# Editing an antibody against an IS200/IS605 family transposase

The target is an IS200/IS605 family transposase: MGKHYRKSSHSVFSIEVHIVWITKYRYKVLKGDVAIRTRDMIRRICTEENAEILSGVVSDDHVHILVSIDPSTSISKLVQYLKGKSSRKLQQDFPHLKKRYWGQHLWARGYFAVSTGNVSSKMIEEYIAHHFEEEDQGGDLFRIE

The starting antibody Fv, with heavy (HC) and light (LC) chains each numbered sequentially: VH: QVQLQESGPGLVKPSETLSLTCTVSGFSVSDYNWHWVRQAPGKGLEWLGVILTSGRTRYNTPFTSRLTISVDTSKNQFSLKLSSVTAADTAVYYCARNDSFSFDHWGQGTLVTVSS VL: EIVLTQSPDFQSVTPKEKVTITCRASQSVISLLHWYQQKPDQSPKLLIKHASTLESGIPSRFSGSGSGTDFTLTINSLEAEDAATYYCQQTNTSLSTFGQGTKLEIK

In silico complex, binder last:
Amino acid sequence: MGKHYRKSSHSVFSIEVHIVWITKYRYKVLKGDVAIRTRDMIRRICTEENAEILSGVVSDDHVHILVSIDPSTSISKLVQYLKGKSSRKLQQDFPHLKKRYWGQHLWARGYFAVSTGNVSSKMIEEYIAHHFEEEDQGGDLFRIE
Amino acid sequence: QVQLQESGPGLVKPSETLSLTCTVSGFSVSDYNWHWVRQAPGKGLEWLGVILTSGRTRYNTPFTSRLTISVDTSKNQFSLKLSSVTAADTAVYYCARNDSFSFDHWGQGTLVTVSS
Amino acid sequence: EIVLTQSPDFQSVTPKEKVTITCRASQSVISLLHWYQQKPDQSPKLLIKHASTLESGIPSRFSGSGSGTDFTLTINSLEAEDAATYYCQQTNTSLSTFGQGTKLEIK
């Protein structure tokens, strides 16, 4: 299989989702080696969860990724793993982060997720043909700050 | 420093396969997404496709049946094959690195001419 | 497919004047819109990423703005070396696209 789709139930389908989350208090702590380590962890966790990173950026105070996922994938569960594992590991590896956050959570609660705006008649046709469950993504496109 | 260098034959006969290689130095080919872009003489930029860090590919719609992008991690290279070429495939071919959603490094480009 | 339409296709401009080039997307690309400069016989060069972030080493006379579907590249006080073709690019989806290009010439 050289394509980005996975087959299940006689259909081939994947969706592309932008996911954004921010550091607690919007502290600009994702710099240098912290940013590199954050990127590496996100790659590993996405691989383990069968979410394929199409592009991404680690900015000073937030992370933005574009991922391709099976429609059956729980975005909230994926983000839970991304945030939980990275918060623990980054604070272990970088003592200044542990001190700055008093050993508390690195990331603010919540995240923004939105599909790529490829919601069209084609997507409606695929929904009718395949009858998959969709998570509520909210209304607005996110901003990167 | 990241450097990208395209290589391959500059002349390809119609109906044959155009084959190019991009040699990457300064970074591991496994760490980024890598793109091919082409530009016909006097024309604009045309995105051809990408190979992802997973090894999976995405191709621009007109090329899905003719284009293959692959990676050779042992040589730190990625490659393009375009089958059944015609004169319309004459172009300068660029390889490019995707970092943080944009293409921050480009090769110098190599002209491929499709002619008898 | 997300189509990017640039305007104008071509413009002849006097040095030191302000130049504005627009890029309109057929659907929202958020702020994942980038600008490239290509001089004759050269590779494209990234100028502005993420709609408005100036790439390192690019002169401050270049600026970008916009989000969603309407984007603008501005060159304040055009210099002779800015004669080139300019392309917008979207990376909102894995199927990236470029605008058709805007060629700037200096009078």
């Amino acid at each position: 299989m050289g394509k980005h789709y996975r087959k299940s139930s006689h259909s081939v389908f994947s969706i592309e989702v932008h996911i954004v989350w921010i550091t607690k208090y919007r502290y600009k702590v994702l710099k240098g080696d912290v940013a590199i380590r954050t990127r590496d962890m996100i790659r590993r966790i996405c691989t383990e969860e069968n979410a394929e990173i199409l592009s991404g950026v680690v900015s000073d105070d937030h992370v933005h990724i574009l991922v391709s996922i099976d429609p059956s994938t729980s975005i909230s569960k994926l983000v839970q793993y991304l945030k939980g594992k990275s918060s623990r590991k980054l604070q272990q590896d970088f003592p200044h982060l542990k001190k700055r956050y008093w050993g508390q959570h690195l990331w603010a609660r919540g995240y923004f997720a939105v599909s790529t705006g490829n919601v069209s008649s084609k997507m409606i046709e695929e929904y009718i043909a395949h009858h998959f469950e969709e998570e509520d993504q909210g209304g607005d496109l996110f901003r990167i700050e | 420093q990241v450097q990208l260098q395209e290589s391959g034959p500059g002349l390809v006969k119609p109906s044959e396969t155009l084959s190019l290689t991009c040699t990457v130095s300064g970074f591991s080919v496994s760490d980024y997404n890598w793109h091919w872009v082409r530009q016909a003489p006097g024309k604009g930029l045309e995105w051809l496709g990408v190979i992802l860090t997973s090894g999976r590919t995405r191709y621009n719609t007109p090329f899905t049946s003719r284009l293959t992008i692959s990676v050779d991690t042992s040589k730190n290279q990625f490659s393009l094959k375009l089958s059944s070429v015609t004169a319309a495939d004459t172009a300068v071919y660029y390889c490019a690195r995707n970092d943080s959603f944009s293409f921050d490094h480009w090769g110098q480009g190599t002209l491929v001419t499709v002619s008898s | 497919e997300i189509v990017l339409t640039q305007s104008p296709d071509f413009q002849s401009v006097t040095p030191k004047e302000k130049v504005t080039i627009t890029c309109r997307a057929s659907q929202s690309v958020i702020s994942l819109l980038h600008w490239y400069q290509q001089k004759p016989d050269q590779s494209p060069k990234l100028l502005i990423k993420h709609a408005s972030t100036l790439e390192s080493g690019i002169p401050s006379r270049f600026s970008g703005s916009g989000s969603g579907t309407d984007f603008t590249l501005t060159i304040n006080s055009l210099e002779a070396e800015d004669a080139a073709t300019y392309y917008c690019q979207q990376t909102n989806t894995s199927l990236s696209t470029f605008g058709q290009g805007t060629k700037l010439e200096i009078k």

All structures and binding effects described here are computed predictions, not measurements.

1. The first mutant combines HC R56L and HC F101M. HC Arg56 forms a salt bridge with target Glu52, and HC Phe101 lies against target strand residues Ser55 to Val57 and His64 to Leu66. Predicted binding is weaker, so the starting design remains the baseline. Leucine touches Glu52 without pairing charges, and methionine loses Val57, Leu66 and a backbone hydrogen bond to Ser55. Either loss could be responsible.

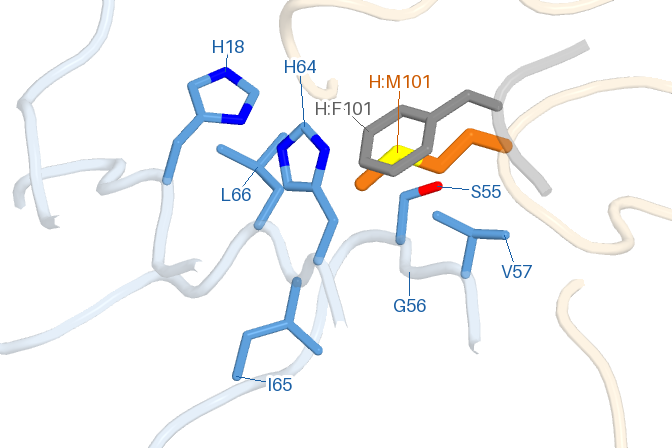
HC F101M, with the old side chain gray, the new one orange, and target residues including Ser55, Val57 and Leu66 blue. In every panel, a dashed line is a polar contact in that particular model; only those that persist from model to model count as bonds in the text.

2. HC S54G removes a hydroxyl from a residue hydrogen-bonded to target Glu52, while HC F101V shrinks the side chain beside target Gly56 and Val57. Predicted affinity is far lower. No reliable pose emerges, so blaming the missing hydroxyl or ring is only a guess.

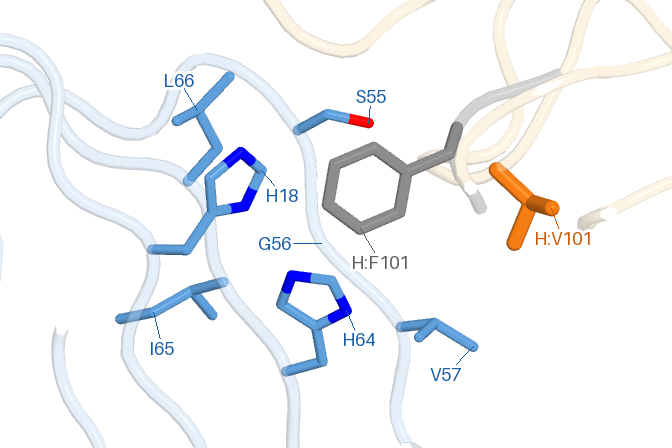
HC F101V, laid onto the earlier pose, near target Gly56, Val57 and His64.

3. HC R58Y replaces another salt bridge partner of target Glu52, and HC S100H enlarges a serine touching target Val57. The mutant is predicted to bind far worse. Tyrosine hydrogen-bonds to target Ser68, and histidine stays on Val57. The lost charge pair may matter, but the two edits cannot be separated.

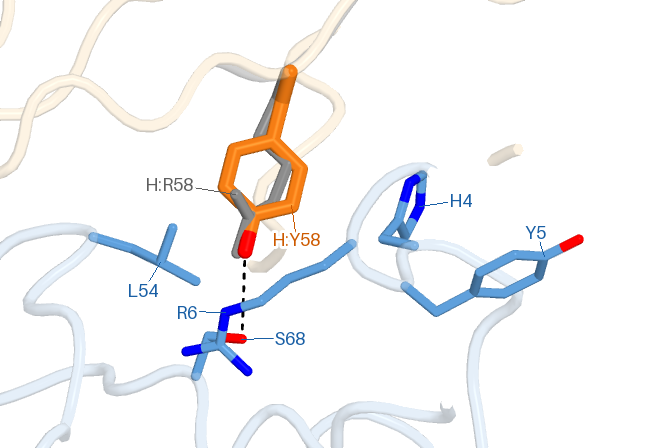
HC R58Y near target Arg6, Leu54 and Ser68, with the old binder laid onto the new pose.

4. HC S54D changes the serine bonded to target Glu52, and LC I30V trims an isoleucine resting on target His18. The predicted effect is strongly negative. Aspartate hardly reaches Glu52, while valine sits against target Val119 to Ser121. Repulsion between the two carboxylates is a plausible contributor.

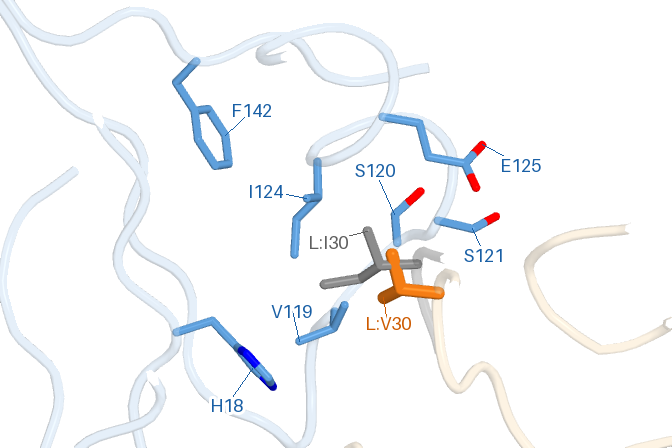
LC I30V with target His18, Val119, Ser120 and Ser121.

5. HC N98D and HC S100D put two acids in the third HC binding loop, where the asparagine grazes target Leu54 and Ser55 and the serine meets target Val57. Predicted binding is much weaker. There is no dependable pose to inspect, though burying two charges against these uncharged residues would probably be costly.

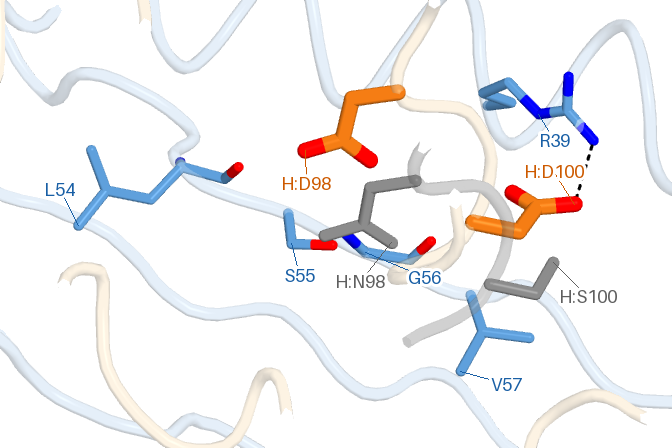
HC N98D and S100D near target Leu54, Ser55 and Val57.

6. HC N98L changes the same lightly engaged asparagine, and LC S28W replaces a serine with no lasting target contact. Predicted affinity is about the same, and neither edit is kept. Leucine remains marginal, while tryptophan covers target Val119 to Ser121 and hydrogen-bonds to Ser121. HC Arg56 stops packing against target Glu52, which may offset that gain.

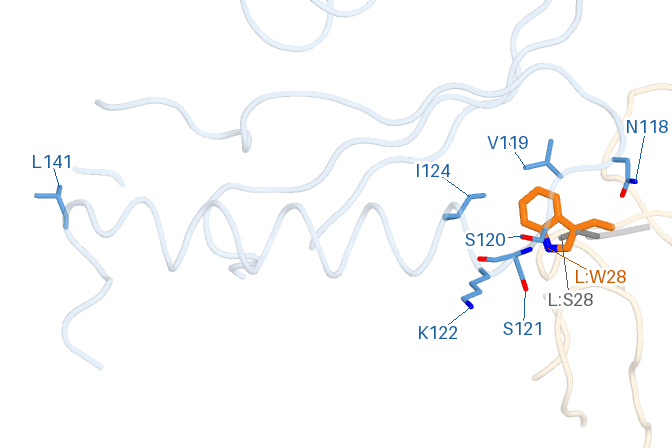
LC S28W beside target Val119, Ser120 and Ser121.

7. LC S28G removes that serine's side chain, and LC N92F replaces an asparagine that hydrogen-bonds to target His18 through both side chain and backbone. Predicted binding is stronger, and this mutant becomes the baseline. Phenylalanine keeps the backbone bond and lies against target His18, Thr116 and Val119, while glycine only brushes the target. HC Arg58 also gains a salt bridge to target Glu16. Burial of the ring is a likely benefit, although glycine's flexibility could contribute.

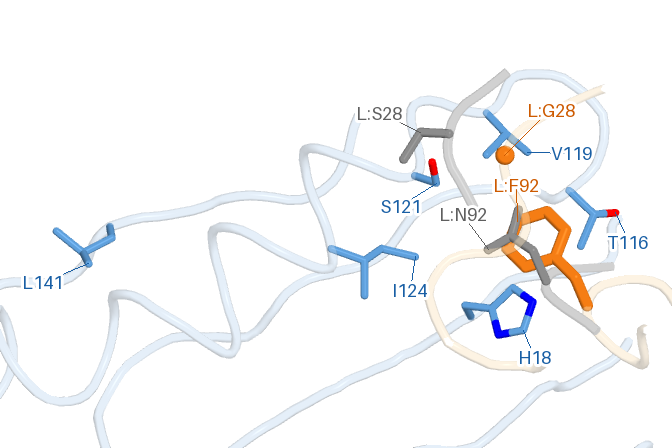
LC N92F and S28G with target His18, Thr116, Val119 and Ser121.

8. HC S30N alters a residue with no stable contact, and HC L52R puts a charge where leucine meets target Glu52 and Leu54. This pair is predicted to bind far worse. Arginine touches the same residues, but the pose shifts, and hydrogen bonds from HC Arg58 to target Ser68 and LC Ser67 to target Glu125 disappear. The site probably suits a compact nonpolar side chain better.

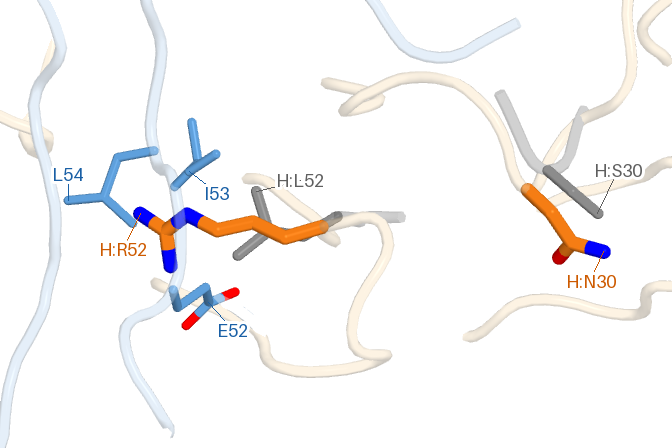
HC L52R and S30N with target Glu52, Ile53 and Leu54.

9. HC N33L, R58H and S100P come together. In the baseline, HC Asn33 hydrogen-bonds to the target Leu54 backbone, HC Arg58 engages target Glu16 and Ser68, and HC Ser100 touches target Val57. Predicted affinity is higher, and all three edits carry forward. In a shifted pose, leucine rests on Leu54, histidine hydrogen-bonds to Glu16, and proline meets target Arg43 and Ile53. HC Thr53 and Ser54 gain hydrogen bonds to target Glu52, while HC Phe101 leaves target Ser55 and His64. The benefit may come from this overall reseating, perhaps helped by proline stiffening its loop.

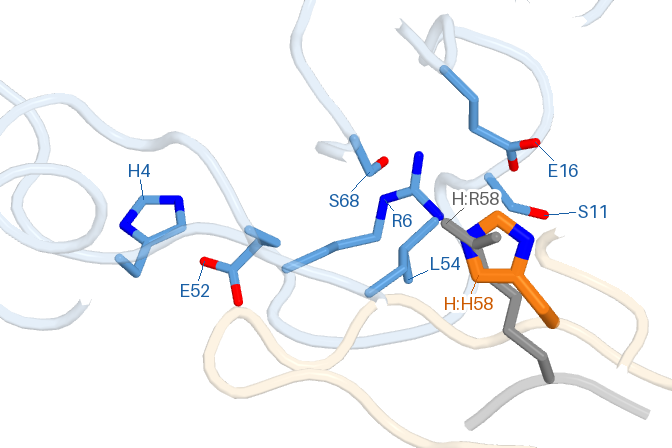
HC R58H among target Glu16, Glu52, Leu54 and Ser68.

10. HC L33S, HC P100W and LC I30V change the leucine on target Leu54, the proline on target Arg43 and Ile53, and the isoleucine on target helix residues Ser121, Ile124 and Glu125. The predicted effect is roughly neutral, so the baseline stands. Tryptophan spreads across a patch including target Arg39, Ile42, Ile53 and Ile65 and makes a backbone bond to target Gly56. Valine stays on the helix, but serine loses Leu54, so gains and losses may cancel.

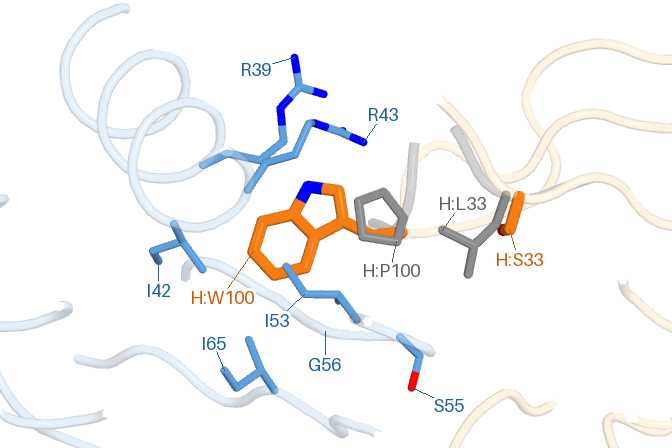
HC P100W and L33S with target Arg39, Ile42, Ile53 and Gly56.

11. HC L33R replaces the leucine on target Leu54, and LC H50L replaces a histidine that touches target Val57 and hydrogen-bonds to the target Gly56 backbone. Predicted affinity is much lower. Arginine gains a salt bridge to target Glu52 but leaves Leu54, and the new leucine cannot bond to Gly56. HC Asn98 also loses its bond to the Leu54 backbone. New charge pairs apparently do not compensate for these losses along the strand.

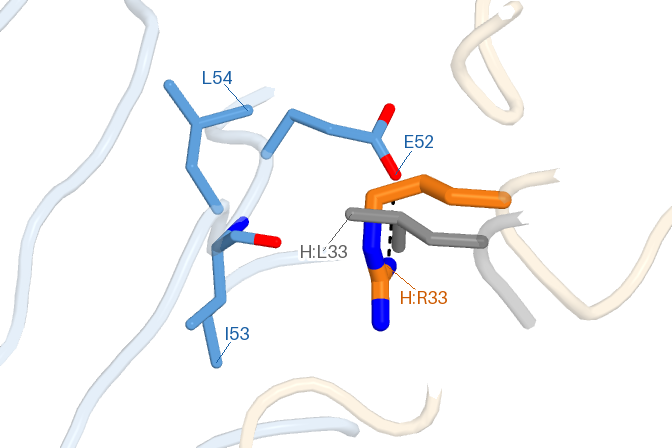
HC L33R beside target Glu52, Ile53 and Leu54.

12. HC S54Y, HC D99Y and LC G28Y introduce three tyrosines. The serine and aspartate use their backbones to hydrogen-bond to target Glu52 and Arg43, respectively, and the glycine skims target Ser121. Predicted binding is far weaker. The antibody adopts a different pose, with HC Tyr54 on Arg43, HC Tyr99 scarcely engaged, and LC Tyr28 on target Val119 and Ser121. The added bulk may not fit the baseline arrangement.

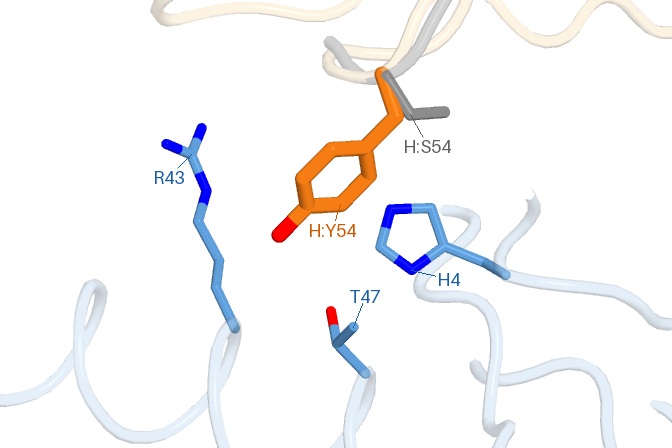
HC S54Y near target His4, Arg43 and Thr47, with the old binder laid onto the new pose.

13. Here LC G28Y, at the glycine near target Ser121, joins HC L33I and HC F101L. HC Leu33 contacts target Leu54, and HC Phe101 covers target Arg39, Gly56 and Val57. The predicted effect is large and negative. Isoleucine loses Leu54, the new leucine loses Val57, and tyrosine adds little. LC Leu32 and Phe92 also shed contacts, suggesting that shape matters here as well as hydrophobicity.

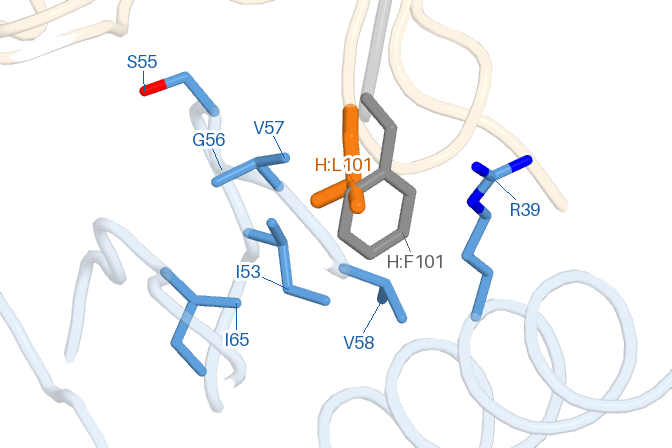
HC F101L with target Arg39, Gly56 and Val57.

14. LC I30V shortens the isoleucine on the target helix, and LC T93P replaces a threonine that just reaches target Leu66. The mutant is predicted to bind much worse. Valine loses target Glu125 and proline remains peripheral, which hardly explains so large a drop. Since mutant 10 tolerates the valine, proline may be straining its loop, but neither edit is tested alone.

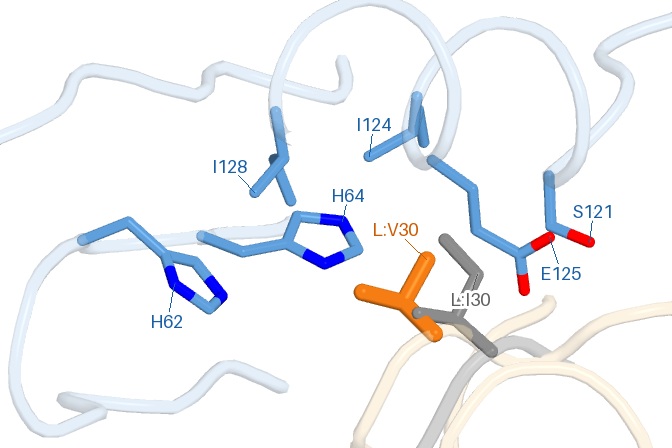
LC I30V against target Ser121, Ile124 and Glu125.

15. HC G55F changes a glycine grazing target Ser9, and LC F92W enlarges the ring among target His18, His64, Val119, Ser121 and Ile124. Predicted binding is essentially unchanged, and the baseline stays. The new phenylalanine finds no steady partner. Tryptophan adds target Ser120 but lacks the old backbone bond to His18, so this site seems to accept a larger ring without rewarding it.

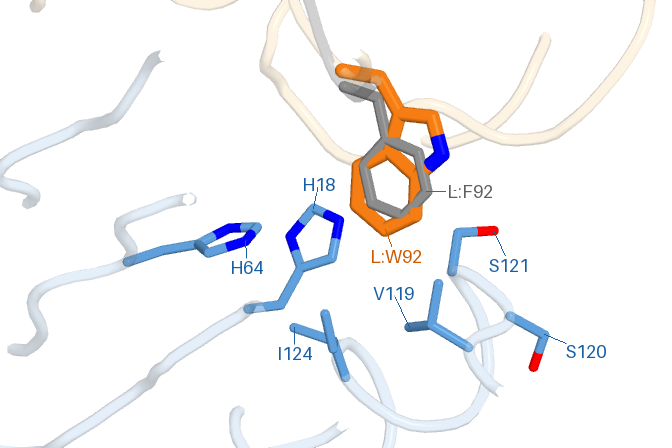
LC F92W among target His18, His64, Val119 and Ile124.

16. HC R56Y and HC D99Y exchange two charged residues for aromatics. The arginine touches target Ser14 and bonds to the target Ser68 backbone, while the aspartate's backbone bonds to target Arg43. Predicted affinity is far lower. The pose shifts, leaving HC Tyr56 on target Glu52, HC Tyr99 without a stable contact, and HC Pro100 off target Arg43 and Ile53. The original polar residues probably help hold both loops in position.

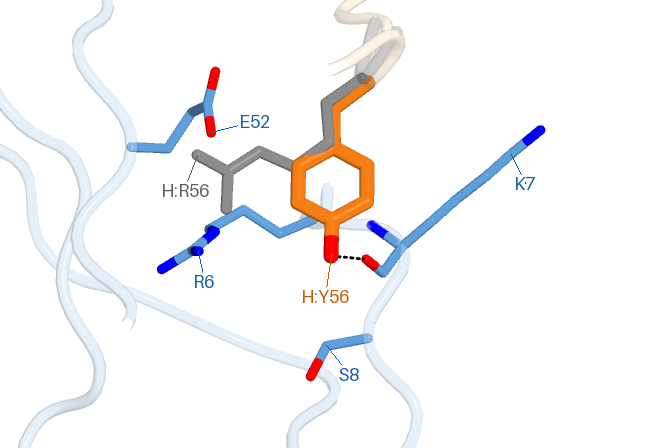
HC R56Y near target Arg6 and Glu52, with the old binder laid onto the new pose.

17. HC H58R restores arginine where histidine hydrogen-bonds to target Glu16, and LC S31N changes a serine brushing target Val57. The predicted effect is positive, and both edits join the baseline. Arginine forms a salt bridge with Glu16 and a hydrogen bond to target Ser14, while asparagine only skims target Val57 and Ser59. A few contacts elsewhere are lost. The charge pair is a likely source of the gain, though it is not isolated.

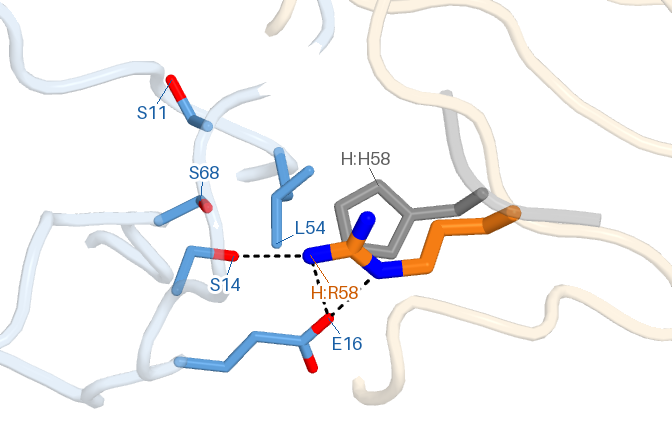
HC H58R with target Ser14, Glu16 and Ser68.

Mutant 17 is the best design overall and is predicted to bind far better than the start. It carries HC N33L and S100P with LC S28G, S31N and N92F: VH: QVQLQESGPGLVKPSETLSLTCTVSGFSVSDYLWHWVRQAPGKGLEWLGVILTSGRTRYNTPFTSRLTISVDTSKNQFSLKLSSVTAADTAVYYCARNDPFSFDHWGQGTLVTVSS VL: EIVLTQSPDFQSVTPKEKVTITCRASQGVINLLHWYQQKPDQSPKLLIKHASTLESGIPSRFSGSGSGTDFTLTINSLEAEDAATYYCQQTFTSLSTFGQGTKLEIK

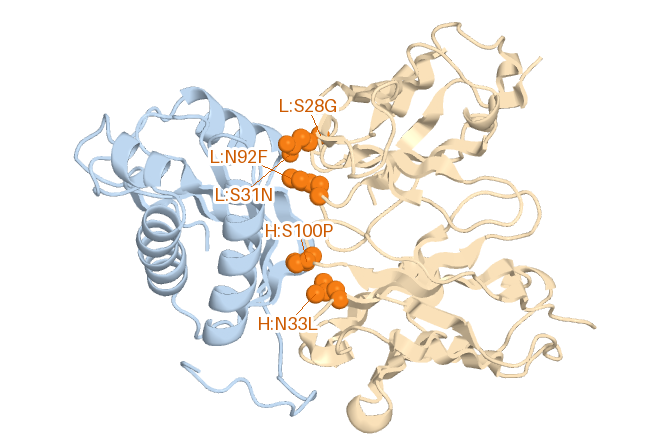
The final complex, with the target pale blue, the binder pale orange, and side chains that differ from the start as orange spheres.

Every mutant combines edits, so preferences at single positions are inferences. Facing the target's acidic residues, the predictions favor positive charges and hydrogen bond donors: HC Arg58 for Glu16, HC Arg56 for Glu52 and Asp70, and the small HC Thr53 and Ser54 for Glu52.

They also favor two aromatic anchors, HC Phe101 over target Arg39, Ile42, Gly56 and Val57, and LC Phe92 among target His18, His64, Ser121 and Ile124. Around these, they prefer leucines at HC 33 and 52, HC Asp99 and Pro100 by target Arg43, LC Ile30 on the helix bearing target Ile124, and LC His50 bonded to the target Gly56 backbone. Tryptophan appears tolerated at HC 100 and LC 92, without a net gain.

The predictions disfavor mutants with an acid at HC 54, paired acids at HC 98 and 100, arginine at HC 33 or 52, or a nonaromatic side chain at HC 101. The same holds for tyrosine at HC 54, 56, 58 or 99 and proline at LC 93.